Student: Our target is a sulfhydryl oxidase from Heterotrichida, possibly just one domain of it, from an enzyme family known for making disulfide bonds. Its sequence is: MDCGEDICEEAHIPKTIYKGGNEIPCPPSKQSIGRFGWGLLHTIAAHYPDDPSDDWKDKHQRFIHAFSRTFPCKSCGYHFHQMIKEKPPKLENREQISVWTCEMHNEINAMLNKPVFPCTLESLDLRWRKGKPPCTATINNL
The binder is a nanobody of 112 residues, numbered simply by counting along the chain. Its starting sequence is: EVQLVESGGGLVQAGGSLRLSCVASGISIDKNLLAWYRQPPGNERDWVATITKRGTNYADSVKGRFTVSRDNAKNTLYLQMNSLEPEDTATYYCWDQRYNIWGQGTLVTVSS

Here is the predicted structure of the unmutated complex.
């Protein structure tokens, strides 16, 4: 998905501002905000019901559109919003929204010269829901 | 009915060139996000190159040596591989995001 830039590349930007005996993180970079946004969307998709109510579909439809319009990276949000118009969210079940989110993410990654990922539910669940042994305790709290 | 079929793999000497083809049937590839992946023996499938309606992207390990392209008239995706190295030895797969389908793969072996 996104590169692990927050782990690998934070050396180019100060990570914290020390103030009053506490470390205060720097404001997120554009790249970090994008990564946070995709992480949230993928996690929402991973935990979406297999058989959602009509109300739940409507809430997600409204959320995704509002998110795309208010995202603080103007260029990132503009492209995402335009893509949503062309290919609306697929909200019928968890698999559809997970694959849809992955496909949207791939389109943006291609624009940013980043790798694309195969959008299978198995690979998406590994990355965003199930994880591997070091991660599994954390996922169980959702 | 809907399928991708790769071809053009084989044995080639280091420094050589090879062109892979991925022919689509039952679907149109026009404007689709298409990608090449490769799986070295005993390893996971790695991304190689992407082509979209907006352009092309490449993994760092192949930039300047590989070129992805498509021919909409022939409904075919290509991977031109130049300056091949033994590390390029792998089974190469094409993938169409729109239909989420893979080809069967074509083996490329680069000898020293």
Where does the nanobody sit?

Tutor: Mainly against a helical stretch of the target carrying E103, N106, E107, A110 and M111, and the loop from N113 to C119. That surface mixes acidic, polar and greasy patches. In the starting model, binder L33 rests on target N106, E107 and V116, while binder W95 covers F117 and P118. The framework helps too: Y37 and W47 press on the loop. Everything we discuss, structures and outcomes alike, is computed from modelled interfaces, not measured, so whether any design really binds is unknown.

Student: The first trial joins L33M + R54K + N100L. L33 lies against target N106, E107 and V116, R54 against M111, and N100 hydrogen-bonds to the backbone of C119. What happens?

Tutor: The modelled interaction gets much weaker, so the starting design remains the parent sequence. The model finds no reliable placement for the variant, so new contacts can't be read. Leucine can't offer the hydrogen bond N100 made, which may contribute, but three changes came together and none can be singled out.

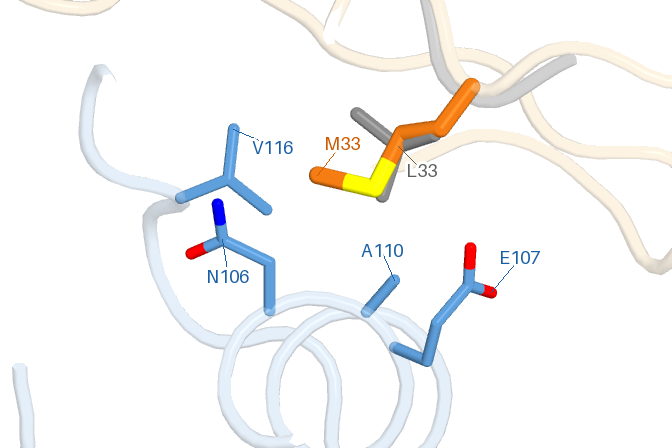
L33M laid onto the earlier design's pose, with the old side chain gray, the new one orange, and target N106, E107, A110 and V116 blue. Only one of the repeated predictions is pictured each time, with dashes for its possible hydrogen bonds; the description keeps to bonds found in a majority of the models.

Student: Next is L33Y + K53V. L33 has the same neighbors as before, and K53 forms a salt bridge with target E86.

Tutor: This variant is expected to be a weaker binder, and the parent sequence is kept. Again the predicted placement is too uncertain to read contacts from. Valine has no charge to pair with E86, a likely cost, though the share due to L33Y is unknown.

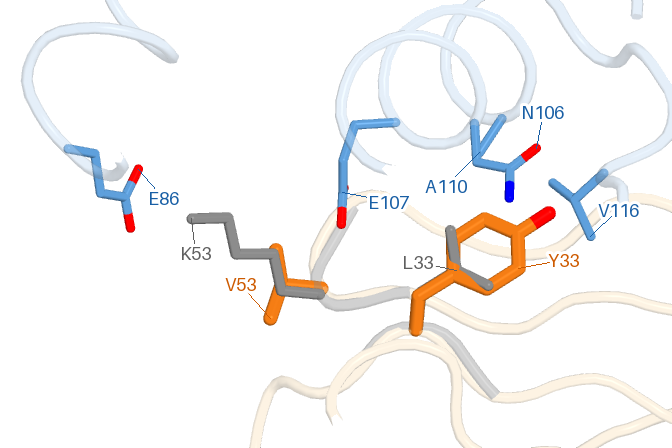
L33Y and K53V laid onto the earlier design's pose, with target E86, N106, E107, A110 and V116.

Student: Then L33K + R98K + N100R. R98 only grazes target E103; L33 and N100 have the contacts you described. Could extra positive charge suit those acidic residues?

Tutor: The prediction says otherwise: a much weaker interaction, with the parent sequence unchanged. No dependable pose emerges. Lysine may pay a penalty for placing its charge where leucine met V116, but the trial doesn't separate the three changes.

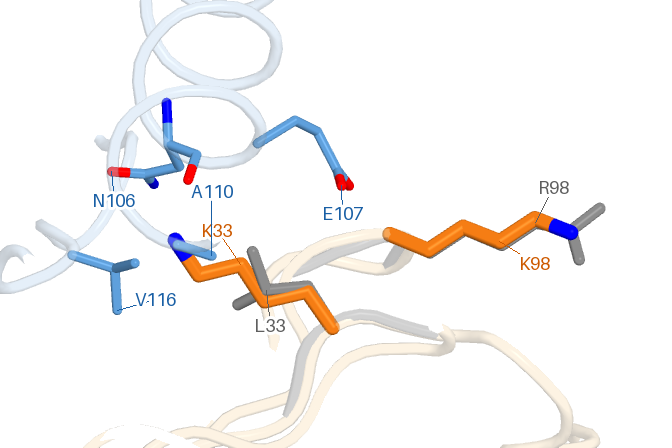
L33K and R98K laid onto the earlier design's pose, with target N106, E107, A110 and V116.

Student: Now D30S + R98G. D30 has no steady target contact, and R98 has only that slight touch on E103.

Tutor: Here the modelled interaction gets stronger, and both changes enter the parent sequence. Neither S30 nor G98 makes a steady contact. Elsewhere, Q97 loses its hydrogen bond to target E107, and N100 loses the one to the backbone of C119. The contacts therefore don't explain the gain.

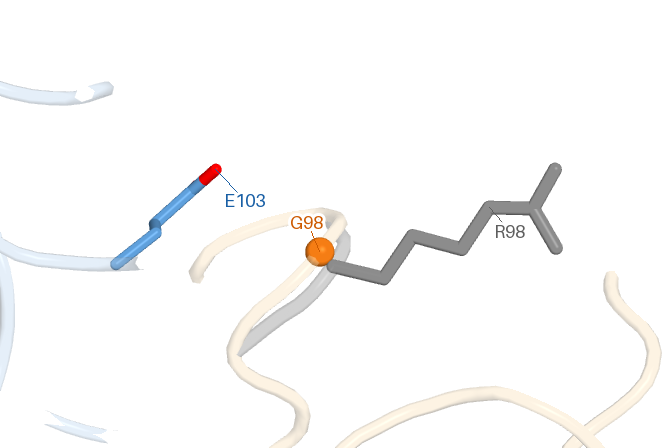
R98G, with target E103.

Student: From that parent, T52S + R54L + Q97N. T52 lightly touches target E107 and A110. R54 now has a salt bridge with E107 besides its contact with M111. Q97 rests on E103 and hydrogen-bonds to N106.

Tutor: A much weaker binder is expected, so none of the three is kept. The pose is unreliable, leaving no new contacts to compare. Leucine can't replace arginine's charge opposite E107, one plausible reason, but the changes can't be told apart.

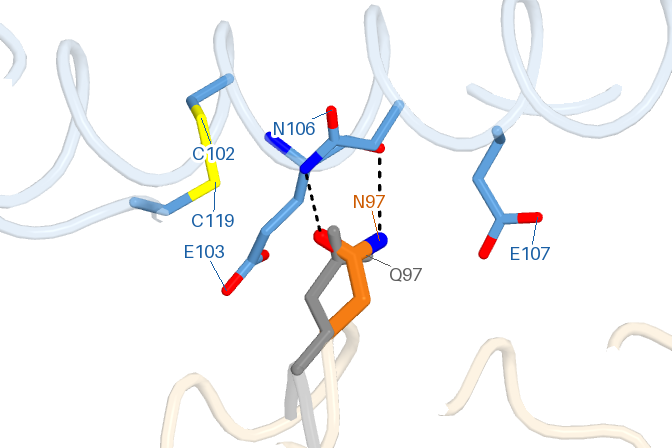
Q97N, with target C102, E103, N106, E107 and C119.

Student: What about T50W + R54Q? T50 lies against target V116, and R54 still has E107 and M111.

Tutor: The modelled interaction weakens greatly, and the parent sequence stands. The model can't place this variant with confidence either. Tryptophan is far bulkier than threonine and may not fit beside V116, yet glutamine also gives up arginine's charge, so the blame stays shared.

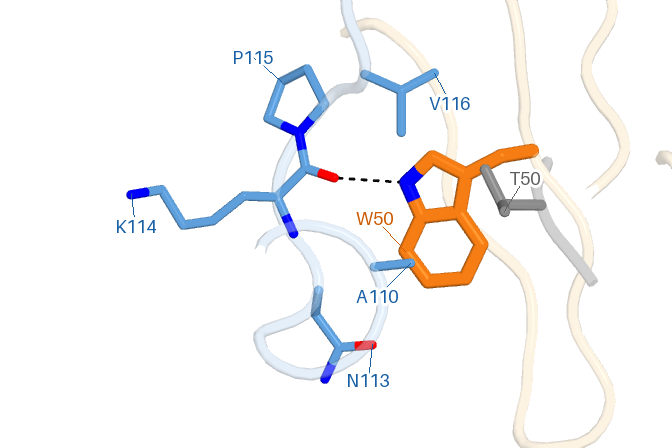
T50W, with target A110, N113, K114, P115 and V116.

Student: Q97N returns, this time as S28N + Q97N. S28 has no steady target contact, while Q97 has E103 and N106.

Tutor: Again the predicted interaction is much weaker, and neither change is adopted. With no trustworthy pose, the contacts offer no explanation, and the pair doesn't show which change matters.

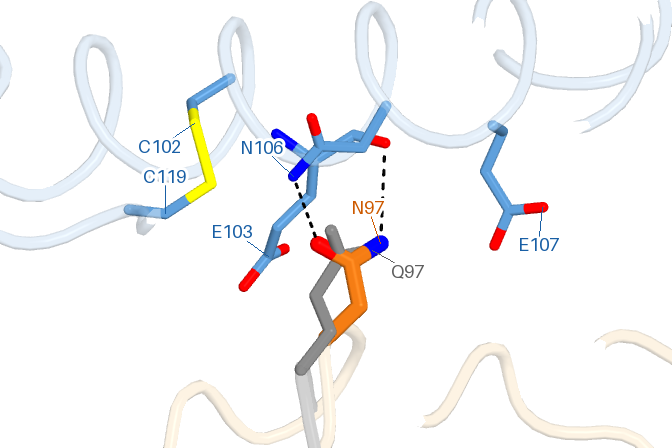
Q97N, with target C102, E103, N106, E107 and C119.

Student: And K31G + W95Y + Q97N? K31 has no steady contact, W95 covers target F117 and P118, and Q97 is as before.

Tutor: This combination is expected to be a stronger binder, and all three changes join the parent sequence. The pose shifts. Y95 hydrogen-bonds to target E103, and N97 bonds to the backbone of E103 as well as to N106 and E107. L33 trades V116 for A110, and Y37 moves its backbone hydrogen bond from V116 to F117. Tyrosine's polar hydroxyl probably suits the acidic E103 better than tryptophan does, but the gain belongs to the set.

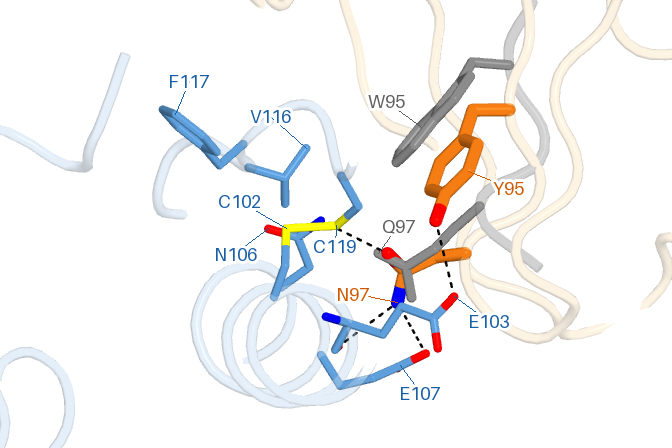
Q97N and W95Y, with target C102, E103, N106, E107, V116, F117 and C119.

Student: Now N32H + A35I. N32 has no steady target contact, and A35 just reaches V116.

Tutor: The modelled interaction becomes much stronger, so both changes are carried forward. H32 still touches nothing steadily, whereas I35 sits firmly against target V116. Isoleucine's larger greasy side chain is a reasonable explanation, though N32H came along with it. Nearby, the backbone of G98 now hydrogen-bonds to E103 instead of K87, and Y95 also rests against E103.

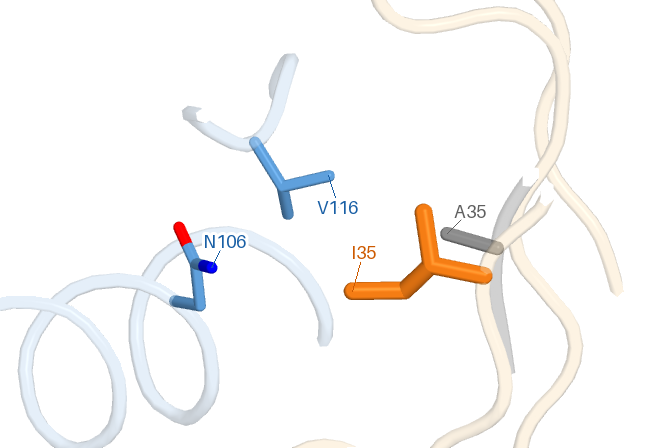
A35I, with target N106 and V116.

Student: With that parent, L33F + Y99K. L33 now lies on target E107 and A110, and Y99 on K87.

Tutor: A weaker binder is predicted, and the parent sequence is retained. F33 keeps both neighbors and adds N106, so its contacts don't account for the loss. K99 leaves K87 and only brushes E103; two positive charges would repel, which may be part of the cost.

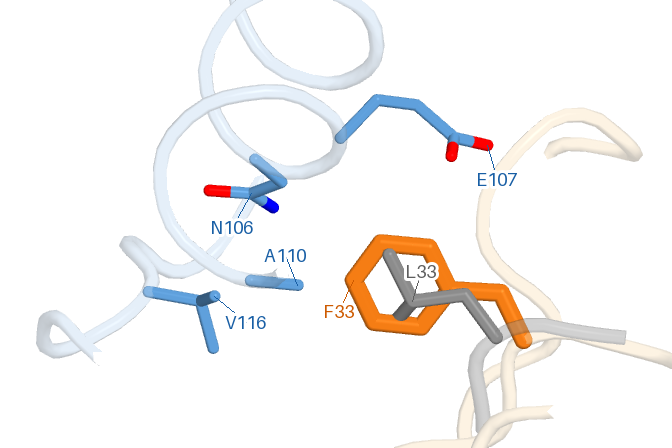
L33F, with target N106, E107, A110 and V116.

Student: Then N57L + Y95S. N57 hydrogen-bonds to the backbone of target N113. Y95 hydrogen-bonds to E103 and also rests on E103 and C119.

Tutor: The interaction is modelled as much weaker, and both changes are dropped. The pose can't be trusted. Leucine can't make N57's hydrogen bond, and serine lacks tyrosine's ring; either loss could matter, and the trial doesn't rank them.

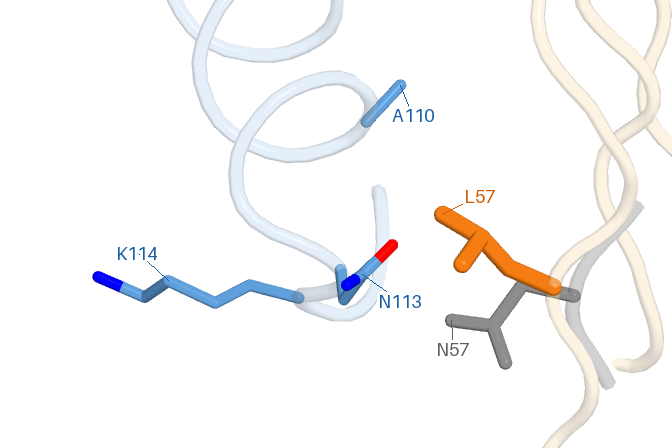
N57L, with target A110, N113 and K114.

Student: How about R54Y + G98R? R54 now only skims target M111, and the G98 backbone hydrogen-bonds to E103.

Tutor: Much weaker, according to the prediction, so the parent sequence stays put. Y54 has no steady contact, and R98 merely grazes K87, a residue of like charge. The backbone hydrogen bonds from positions 98 and 100 to E103 disappear, as does Y95's packing there. A bulky side chain in place of glycine may disturb this loop, though R54Y is present too.

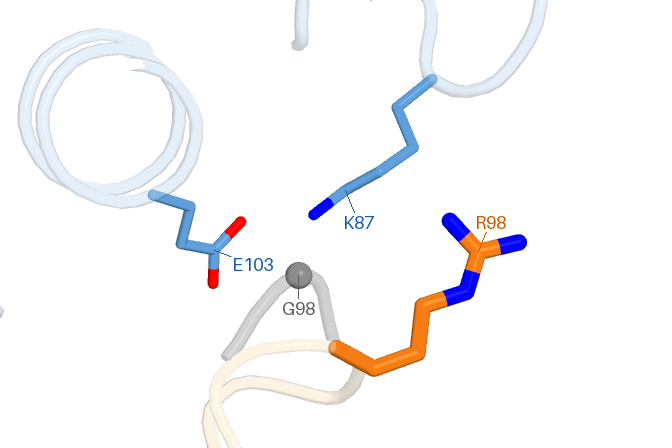
G98R, with target K87 and E103.

Student: A smaller residue, then: G98S + Y99R. G98 has its backbone bond to E103, and Y99 lies on K87.

Tutor: This variant too is expected to be a much weaker binder, and neither change is kept. S98 makes only slight contact with target K87 and E107, and R99 has no steady partner. Both backbone hydrogen bonds to E103 are lost again. Arginine probably avoids the positive K87, but the effect of G98S can't be separated from it.

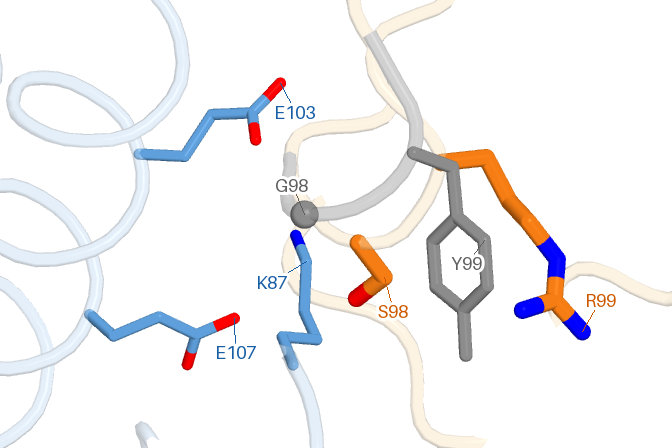
G98S and Y99R, with target K87, E103 and E107.

Student: Next, N57M + G98K. N57 bonds to the backbone of N113, and G98 holds E103 through its own backbone.

Tutor: The predicted interaction again weakens greatly, leaving the parent sequence as it was. M57 gains packing against target N113, K114 and P115, but it can't supply asparagine's side-chain hydrogen bond. The K98 backbone bonds to K87 rather than E103. Both losses are plausible contributors.

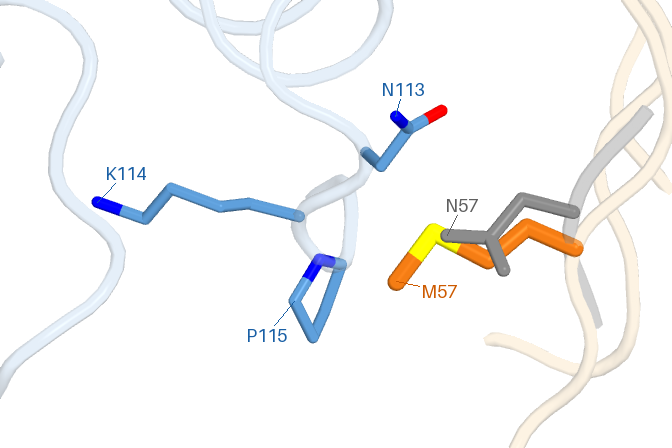
N57M, with target N113, K114 and P115.

Student: What of L33N + R54K + N57D? L33 lies on E107 and A110, R54 skims M111, and N57 bonds to the N113 backbone.

Tutor: A much weaker binder is expected, and the parent sequence is unchanged. No reliable pose is found. Polar asparagine is probably a poor match for leucine's place against A110, but three changes are mixed here.

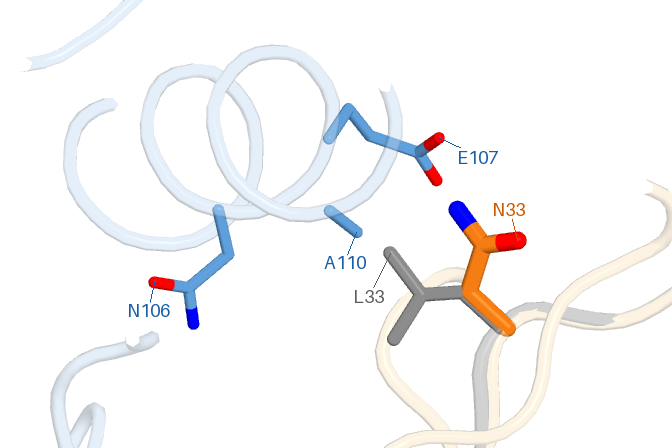
L33N laid onto the earlier design's pose, with target N106, E107 and A110.

Student: Finally, I35A + R54K. I35 rests on V116, and R54 still just skims M111.

Tutor: The modelled interaction gets much weaker, so neither change is adopted. A35 only grazes V116, K54 has no steady contact, and Y95 no longer rests on E103 or C119. Alanine's smaller side chain likely fills the space less well, though R54K may contribute.

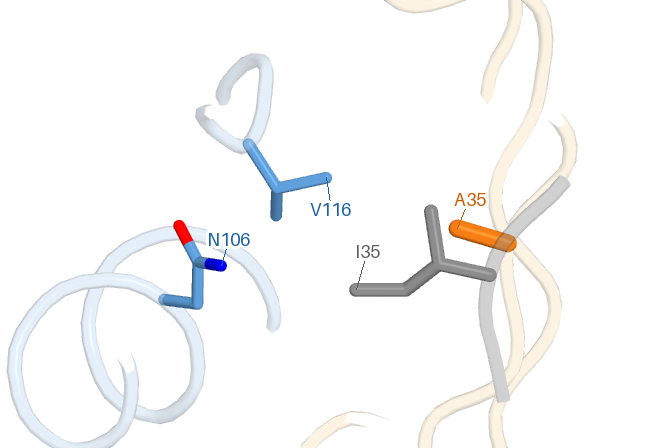
I35A, with target N106 and V116.

Student: So which design comes out best overall?

Tutor: The parent sequence from that last comparison, carrying D30S, K31G, N32H, A35I, W95Y, Q97N and R98G. It is predicted to bind far more strongly than the starting design. Its sequence is: EVQLVESGGGLVQAGGSLRLSCVASGISISGHLLIWYRQPPGNERDWVATITKRGTNYADSVKGRFTVSRDNAKNTLYLQMNSLEPEDTATYYCYDNGYNIWGQGTLVTVSS

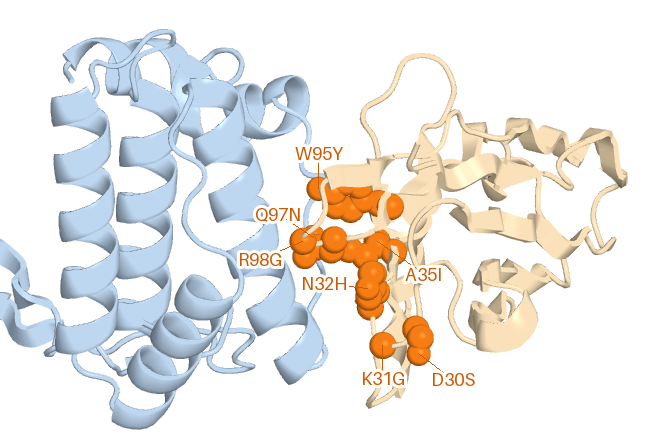
The whole final complex, target pale blue and binder pale orange, with side chains that differ from the start as orange spheres.

Student: What does this target want from a binder?

Tutor: The predictions favor greasy side chains in the center: leucine at 33, where all five replacements came out weaker, and isoleucine at 35 against target V116. Around them, framework Y37, R45, W47 and W102 cover the loop from P115 to T120, while E44 pairs with K132; none of these was varied.

Near E103, they favor tyrosine at 95, asparagine at 97 and glycine at 98, whose backbone reaches E103. Q97N, though, sat in two weaker combinations before a stronger one, so its value may depend on context. Uncharged, aromatic Y99 suits K87, and N57 supplies a side-chain hydrogen bond to the backbone of N113.

What to avoid, as far as the predictions go, is polarity or charge at 33, any side chain at 98, positive charge at 99, and loss of the amide at 57. Replacing R54 also never helped, even once its contact had become slight. Since every trial combined changes, these are leanings for each position, not isolated effects.